Researcher: The target is an alkylhydroperoxidase from unclassified Gemmatimonadota: MRYDAFRKRLVEAVLHAPGETPEALRRAVLDHGSTPPALASYVDTVKRHAYKVTDADIVSLQQAGQSDDTLFEITVAAAVGAALHRLDRGMAALRGEEPD

The starting nanobody, numbered sequentially, is: EVQLVESGGGLVQPGGSLRLSCAASGRTFDLPVMGWFRQAPGQEREFVALIIWDGGTTDYSDSAKGRFTISRDNAKNTVYLQMNSLKPEDTGVYFCAALVQDGRPRYYWGQGTQVTVSS

Predicted starting complex, target first:
């Protein structure tokens, strides 16, 4: 129960922290969990899997794709997404043993 | 309100080692994600390493794998980057970065610490 609330707050923090990248893009990256070696490759990978991302959102990301804030925001979404997929099973088992 | 303070940069010869530290200070907060990025002169800032608070999950760039180790001390709100087998290509400013959660989520950058690898 605390893990579920904490997980939800972490996901909301990643998505809603003020930044340059659209929330829809951060959600797509978080759900797919990619690990970027370079920002341009990152943008191309996310575009193939992003749902509900508009053409304007893509242009905005490409223009901001060289910015440090965009790099950080996308990297965090990818890393948290990957980590949460791995942790959901492990943390559910551990949480079943931990007191509330 | 939160400050990220890097330390440990400097001048080192190729093949040498450095250990970077980044302490988060301020009021009480959670640090679900901390990491390191770097920027060489005339280049875009690039990802180096990242660590997740819950479980210690890590991620590394291809250039960092096998040479750099990220670790954290949750009691001190501090992240470390142990850099071994340094090469001239590792020269740049190293920035600590964090997602901070204190009722409001915020992305923070440190001010950076210079690492110079040259003979």
């Amino acid at each position: 129960m605390r893990y579920d609330a904490f997980r939800k707050r972490l996901v909301e923090a990643v998505l809603h922290a003020p930044g340059e990248t659209p929330e829809a893009l951060r959600r797509a990256v978080l759900d797919h969990g990619s690990t970027p070696p370079a920002l341009a490759s990152y943008v191309d990978t996310v575009k193939r899997h992003a749902y509900k991302v508009t053409d304007a959102d893509i242009v905005s990301l490409q223009q901001a794709g060289q910015s440090d804030d965009t790099l950080f925001e996308i990297t965090v979404a990818a890393a948290v997404g990957a980590a949460l997929h791995r942790l959901d099973r492990g943390m559910a088992a551990l949480r079943g043993e931990e007191p509330d | 309100e939160v400050q990220l303070v890097e330390s440990g940069g400097g001048l080192v010869q190729p093949g040498g080692s450095l250990r970077l530290s980044c302490a988060a200070s301020g009021r009480t907060f959670d640090l679900p994600v901390m990491g390191w990025f770097r920027q060489a002169p005339g280049q875009e800032r690039e990802f180096v390493a990242l660590i997740i608070w819950d479980g210690g999950t890590t991620d590394y760039s291809d250039s960092a794998k096998g040479r750099f180790t990220i670790s954290r001390d949750n009691a001190k709100n501090t992240v470390y980057l142990q850099m071994n087998s340094l090469k001239p290509e590792d020269t740049g400013v190293y920035f600590c970065a964090a997602l901070v959660q204190d009722g409001r989520p915020r992305y923070y950058w440190g001010q950076g610490t210079q690492v110079t690898v040259s003979s």

Modeller: All structures and binding outcomes here are computed predictions, not measurements.

Researcher: In the binder's CDR3, A98 grazes target F72, and L99 rests on target A13 and V14. If A98N and L99D are the only changes, does binding stay the same?

Modeller: No, it is predicted to fall sharply, and no reliable pose emerges. A charge against that nonpolar patch is a plausible cause, though the swaps aren't separated.

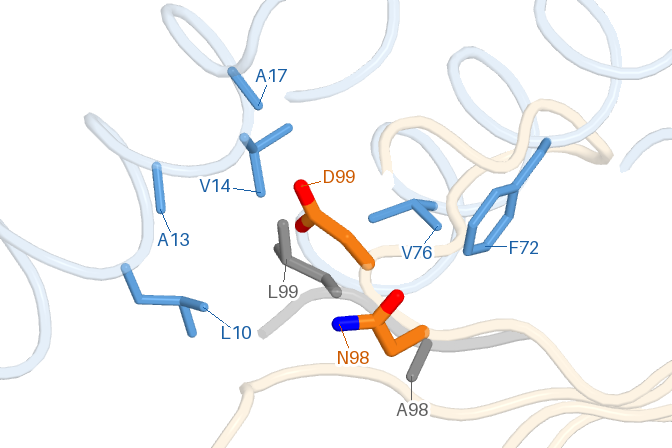
A98N and L99D are overlaid on the earlier pose near target A13, V14 and F72, with old side chains gray, new ones orange and target residues blue. In every panel, a dashed line is a polar contact in that particular model; the text counts only contacts that most of the models share.

Researcher: CDR3's Y107 hydrogen-bonds to the target's V14 backbone and lies against its A17, F72, E73 and V76. After Y107I, how well does the nanobody bind?

Modeller: Probably far less well, with no convincing placement. Isoleucine presumably cannot replace the broad ring and its hydroxyl.

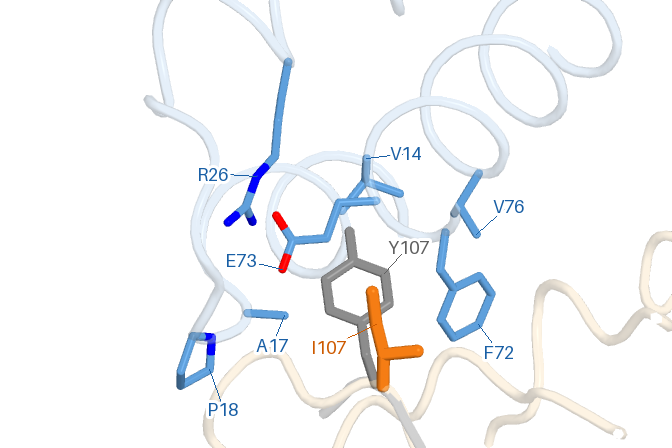
Y107I is overlaid on the earlier pose among target V14, A17, F72 and E73.

Researcher: M34 in CDR1 has no steady target contact. M34V: keep or toss?

Modeller: Either, as predicted binding hardly changes. Valine makes no steady contact either, which may be why. The start remains the reference.

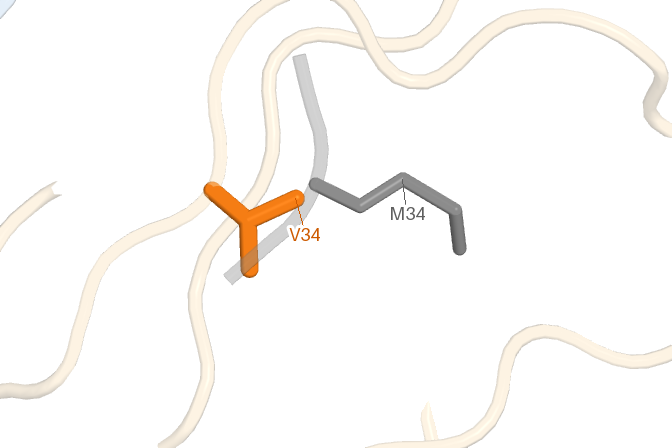
M34V is shown with no target residue close enough to draw.

Researcher: CDR3's Q101 only brushes target R9 and A13. Is Q101R likely to strengthen binding?

Modeller: No, it probably weakens it greatly. There is no dependable pose, so repulsion from target R9 is only a guess.

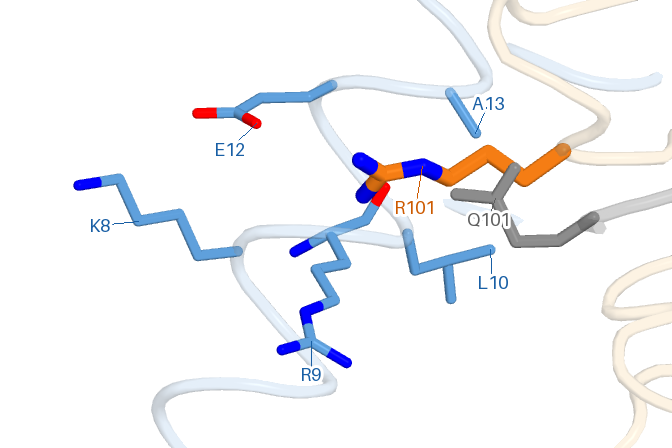
Q101R is overlaid on the earlier pose near target R9, E12 and A13.

Researcher: In CDR1, D30 has no steady partner and P32 touches target L10. How does the variant with D30S and P32I fare against the reference?

Modeller: About equally in the predictions, so neither swap is kept. S30 hydrogen-bonds to target R9 and I32 meets target A13 instead of L10, while binder L50 loses target V76. Gains and losses may cancel.

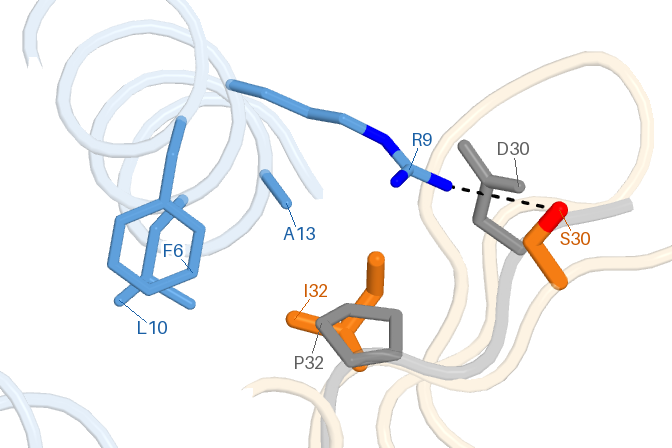
D30S and P32I appear with target R9, L10 and A13.

Researcher: CDR2's L50 sits on target V76 and A79, and binder Y107 lies between target A17 and F72. With only L50N and Y107L changed, does binding hold?

Modeller: No, it is expected to drop steeply, and the pose is uncertain. Losing the tyrosine could suffice, given Y107I, but polar asparagine may also suit its greasy surroundings poorly.

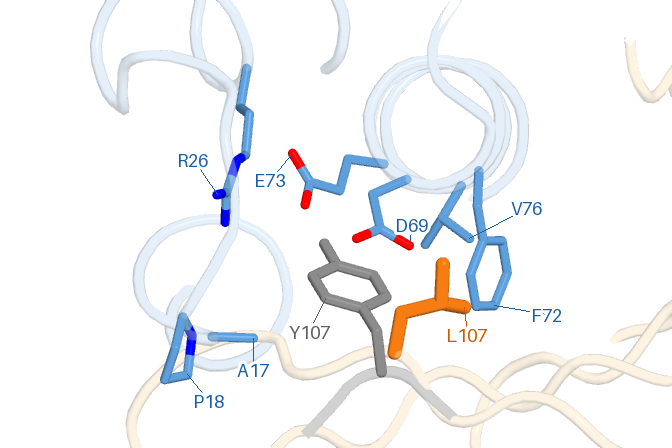
Y107L is overlaid on the earlier pose near target A17, F72, E73 and V76.

Researcher: In CDR3, A98 skims target F72, and P105 leans on target A13 and A17. How well does the variant with A98S and P105T bind?

Modeller: Probably much less well, with no trustworthy pose. Proline may hold the loop in shape, but either swap could be responsible.

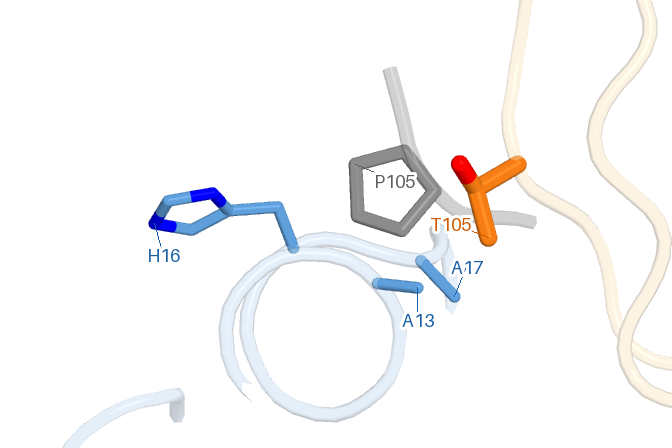
P105T appears beside target A13, H16 and A17.

Researcher: Y107D puts a short acid where the binder's ring meets target F72, E73 and V76. Keep or toss?

Modeller: Toss; predicted binding is far worse, and no clear pose forms. Aspartate likely gives up the packing while bringing negative charge near target E73.

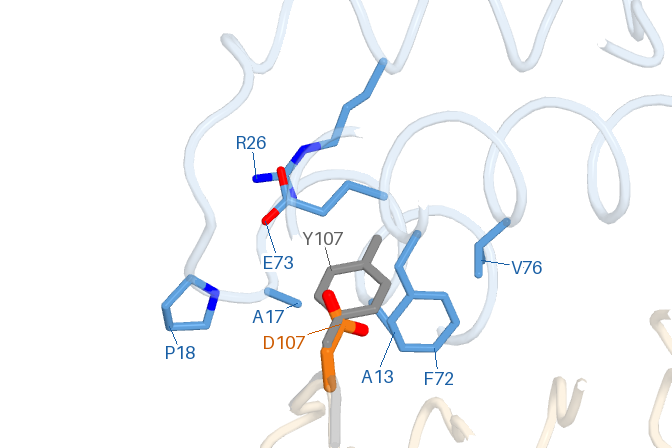
Y107D is overlaid on the earlier pose near target R26, F72 and E73.

Researcher: Neither D30 in CDR1 nor D59 in CDR2 touches the target steadily. Are D30H and D59F likely to strengthen binding?

Modeller: Yes, likely, and this variant becomes the reference. F59 nestles against target V46, A50, A79 and A82, with a backbone-to-backbone hydrogen bond to A50. Binder K65 gains target Y51, while binder L50 loosens from V76 and A79. H30 has no steady contact, so the ring covering a nonpolar patch seems the likelier cause, though neither swap is tested alone.

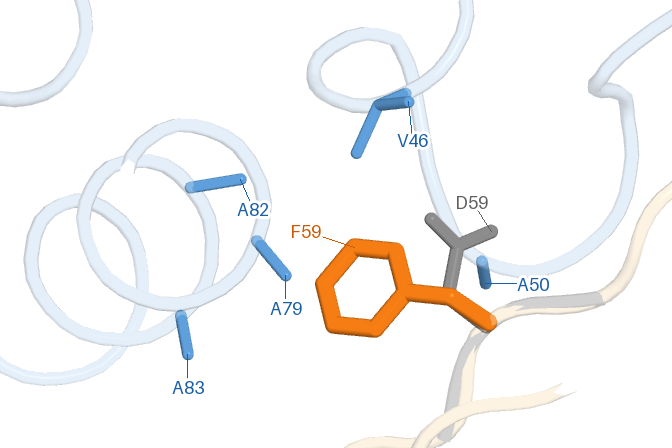
D59F appears near target V46, A50, A79 and A82, with the old binder overlaid on the new pose.

Researcher: Binder L50 now only grazes target T75, V76 and A79, and CDR3's A97 rests on target F72. How do L50F and A97E fare together?

Modeller: Far worse in the predictions, with no credible pose. Glutamate may bury a charge against F72, and phenylalanine may crowd the target helix.

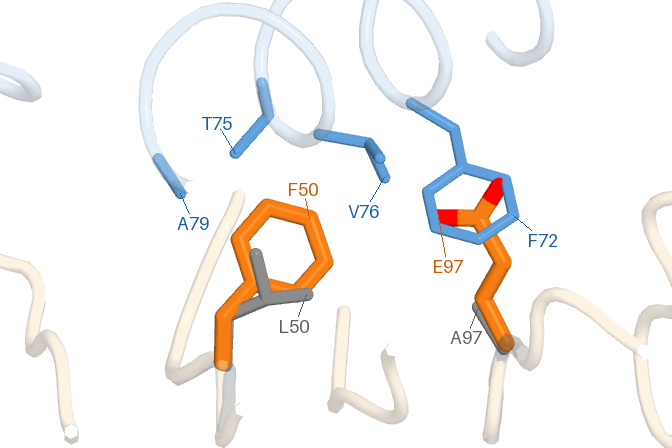
L50F and A97E are overlaid on the earlier pose along target F72, T75, V76 and A79.

Researcher: Binder Y107 retains its contacts and now also hydrogen-bonds to target R26. If Y107K is the only difference, is binding unchanged?

Modeller: No, it is predicted to decrease. Lysine forms a salt bridge with target E73, hydrogen-bonds to the P18 backbone and touches D69 and F72. That apparently doesn't repay the lost contacts with target V14, A17, R26 and V76.

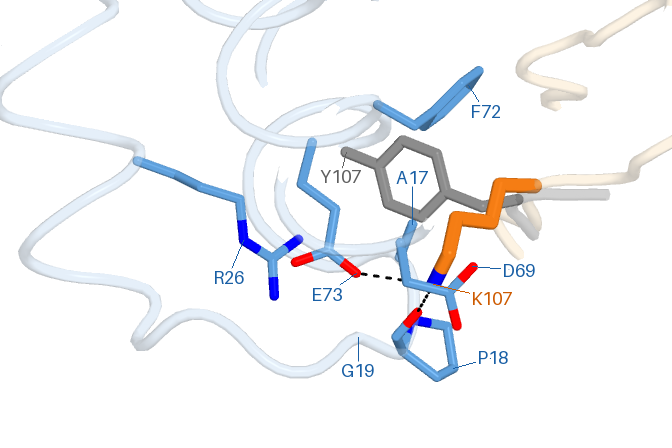
Y107K appears among target P18, D69, F72 and E73.

Researcher: Binder P105 still sits on target A13 and A17. After P105F, how well does the nanobody bind?

Modeller: Probably far less well. No reliable pose shows why, but the bulky ring may fit badly, or the loop may need proline's stiffness.

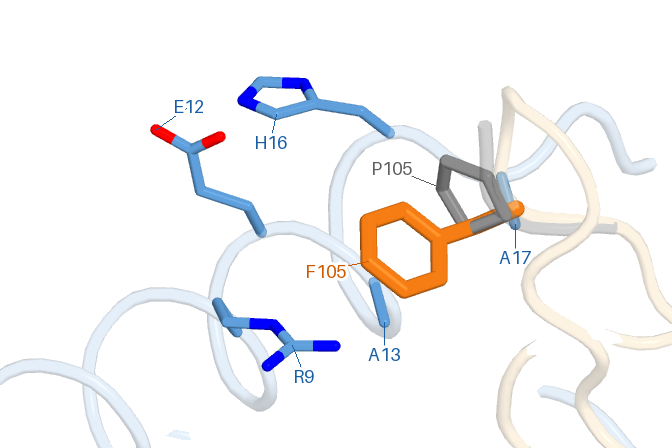
P105F appears near target E12, A13, H16 and A17.

Researcher: G55 in CDR2 has no steady target contact. G55L: keep or toss?

Modeller: Keep; predicted binding improves greatly, making this the reference. Leucine reaches target F6 and L87, plausibly burying hydrophobic surface that glycine cannot. Binder P105 gains target H16, although binder P32, W53 and F59 lose target L10, F6 and V46, respectively.

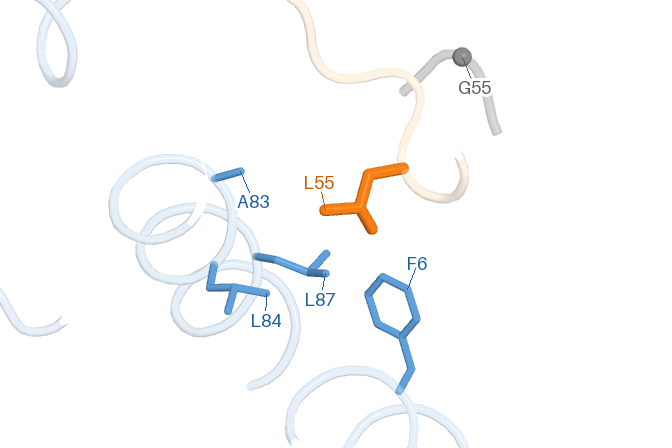
G55L appears near target F6 and L87, with the old binder overlaid on the new pose.

Researcher: CDR2's D54 now touches target F6, and binder P105 meets target A13, H16 and A17. Is D54V with P105F likely to strengthen binding?

Modeller: No, it probably weakens it greatly. V54 still touches F6, while F105 trades target H16 for E12. Those contacts hardly explain such a drop, but the earlier result for P105F alone points to that swap.

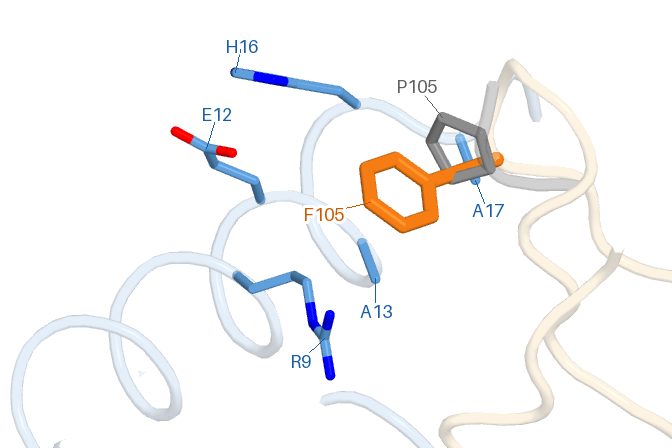
P105F is shown with target R9, E12, A13, H16 and A17.

Researcher: Binder F59 covers target A79, A82 and A83, and binder L99 covers target A13 and V14. How does the variant with F59N and L99A fare?

Modeller: Much worse in the predictions, without a settled pose. Both swaps remove hydrophobic bulk, which probably costs packing, but their shares are unknown.

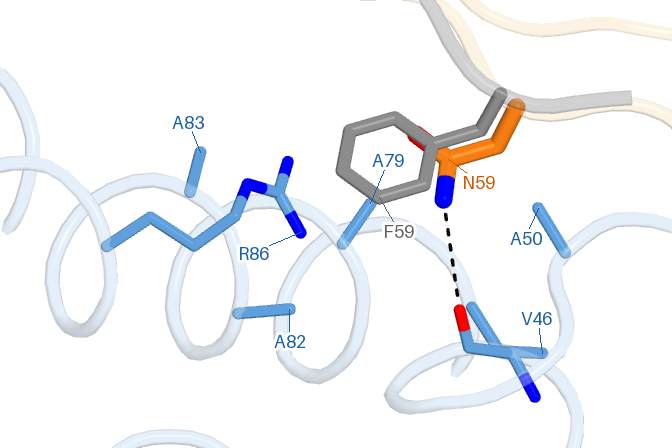
F59N appears near target A79, A82 and A83.

Researcher: Binder L55 touches target F6 and L87, while binder Y107 hydrogen-bonds to target V14 and R26. With just L55G and Y107F, does binding stay the same?

Modeller: No, it is predicted to fall sharply. G55 has no steady contact, and F107 keeps the ring's packing but loses both hydrogen bonds. Undoing G55L could explain the drop, so the hydroxyl's own worth stays unclear.

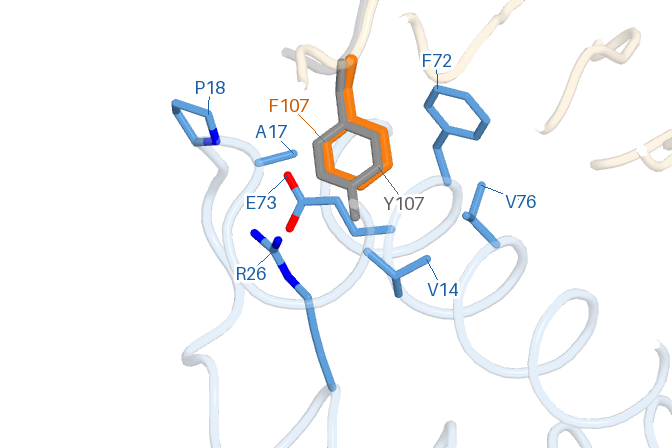
Y107F appears among target V14, A17, R26 and F72.

Researcher: Which design comes out best overall?

Modeller: The one carrying D30H, G55L and D59F. It is predicted to bind far better than the start, with moderate confidence in its interface: EVQLVESGGGLVQPGGSLRLSCAASGRTFHLPVMGWFRQAPGQEREFVALIIWDLGTTFYSDSAKGRFTISRDNAKNTVYLQMNSLKPEDTGVYFCAALVQDGRPRYYWGQGTQVTVSS

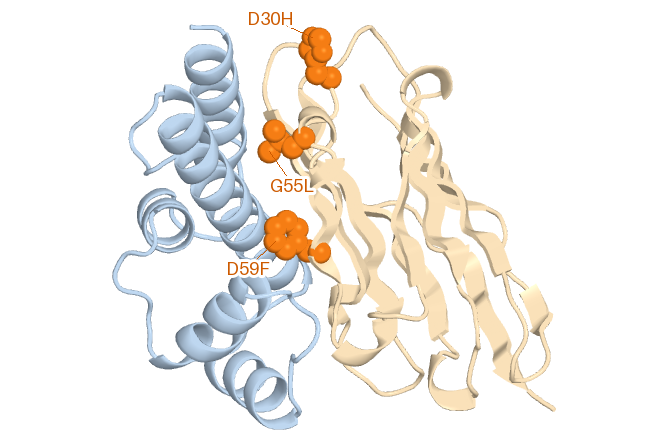
The final complex shows the target in pale blue and the binder in pale orange, with the side chains from D30H, G55L and D59F as orange spheres.

Researcher: What does this target want from a binder?

Modeller: The predictions favor hydrophobic cover along its helices. In CDR2, that means leucine at 55 against target F6 and L87, and probably phenylalanine at 59 over target A79, A82 and A83.

In CDR3, they favor tyrosine at 107 for packing and hydrogen bonding, and proline at 105. Small A97 and nonpolar L99 also look worth keeping, though that evidence comes from paired swaps. Framework F37, F47 and W109 cover the target helix from D68 to T75, and binder R45 pairs with D68, but no variant tests them.

Binder positions 30, 32 and 34 seem tolerant of the swaps tried. The predictions argue against isoleucine, aspartate or lysine at 107, phenylalanine at 105, arginine at 101 and, less certainly, acids at 97 or 99.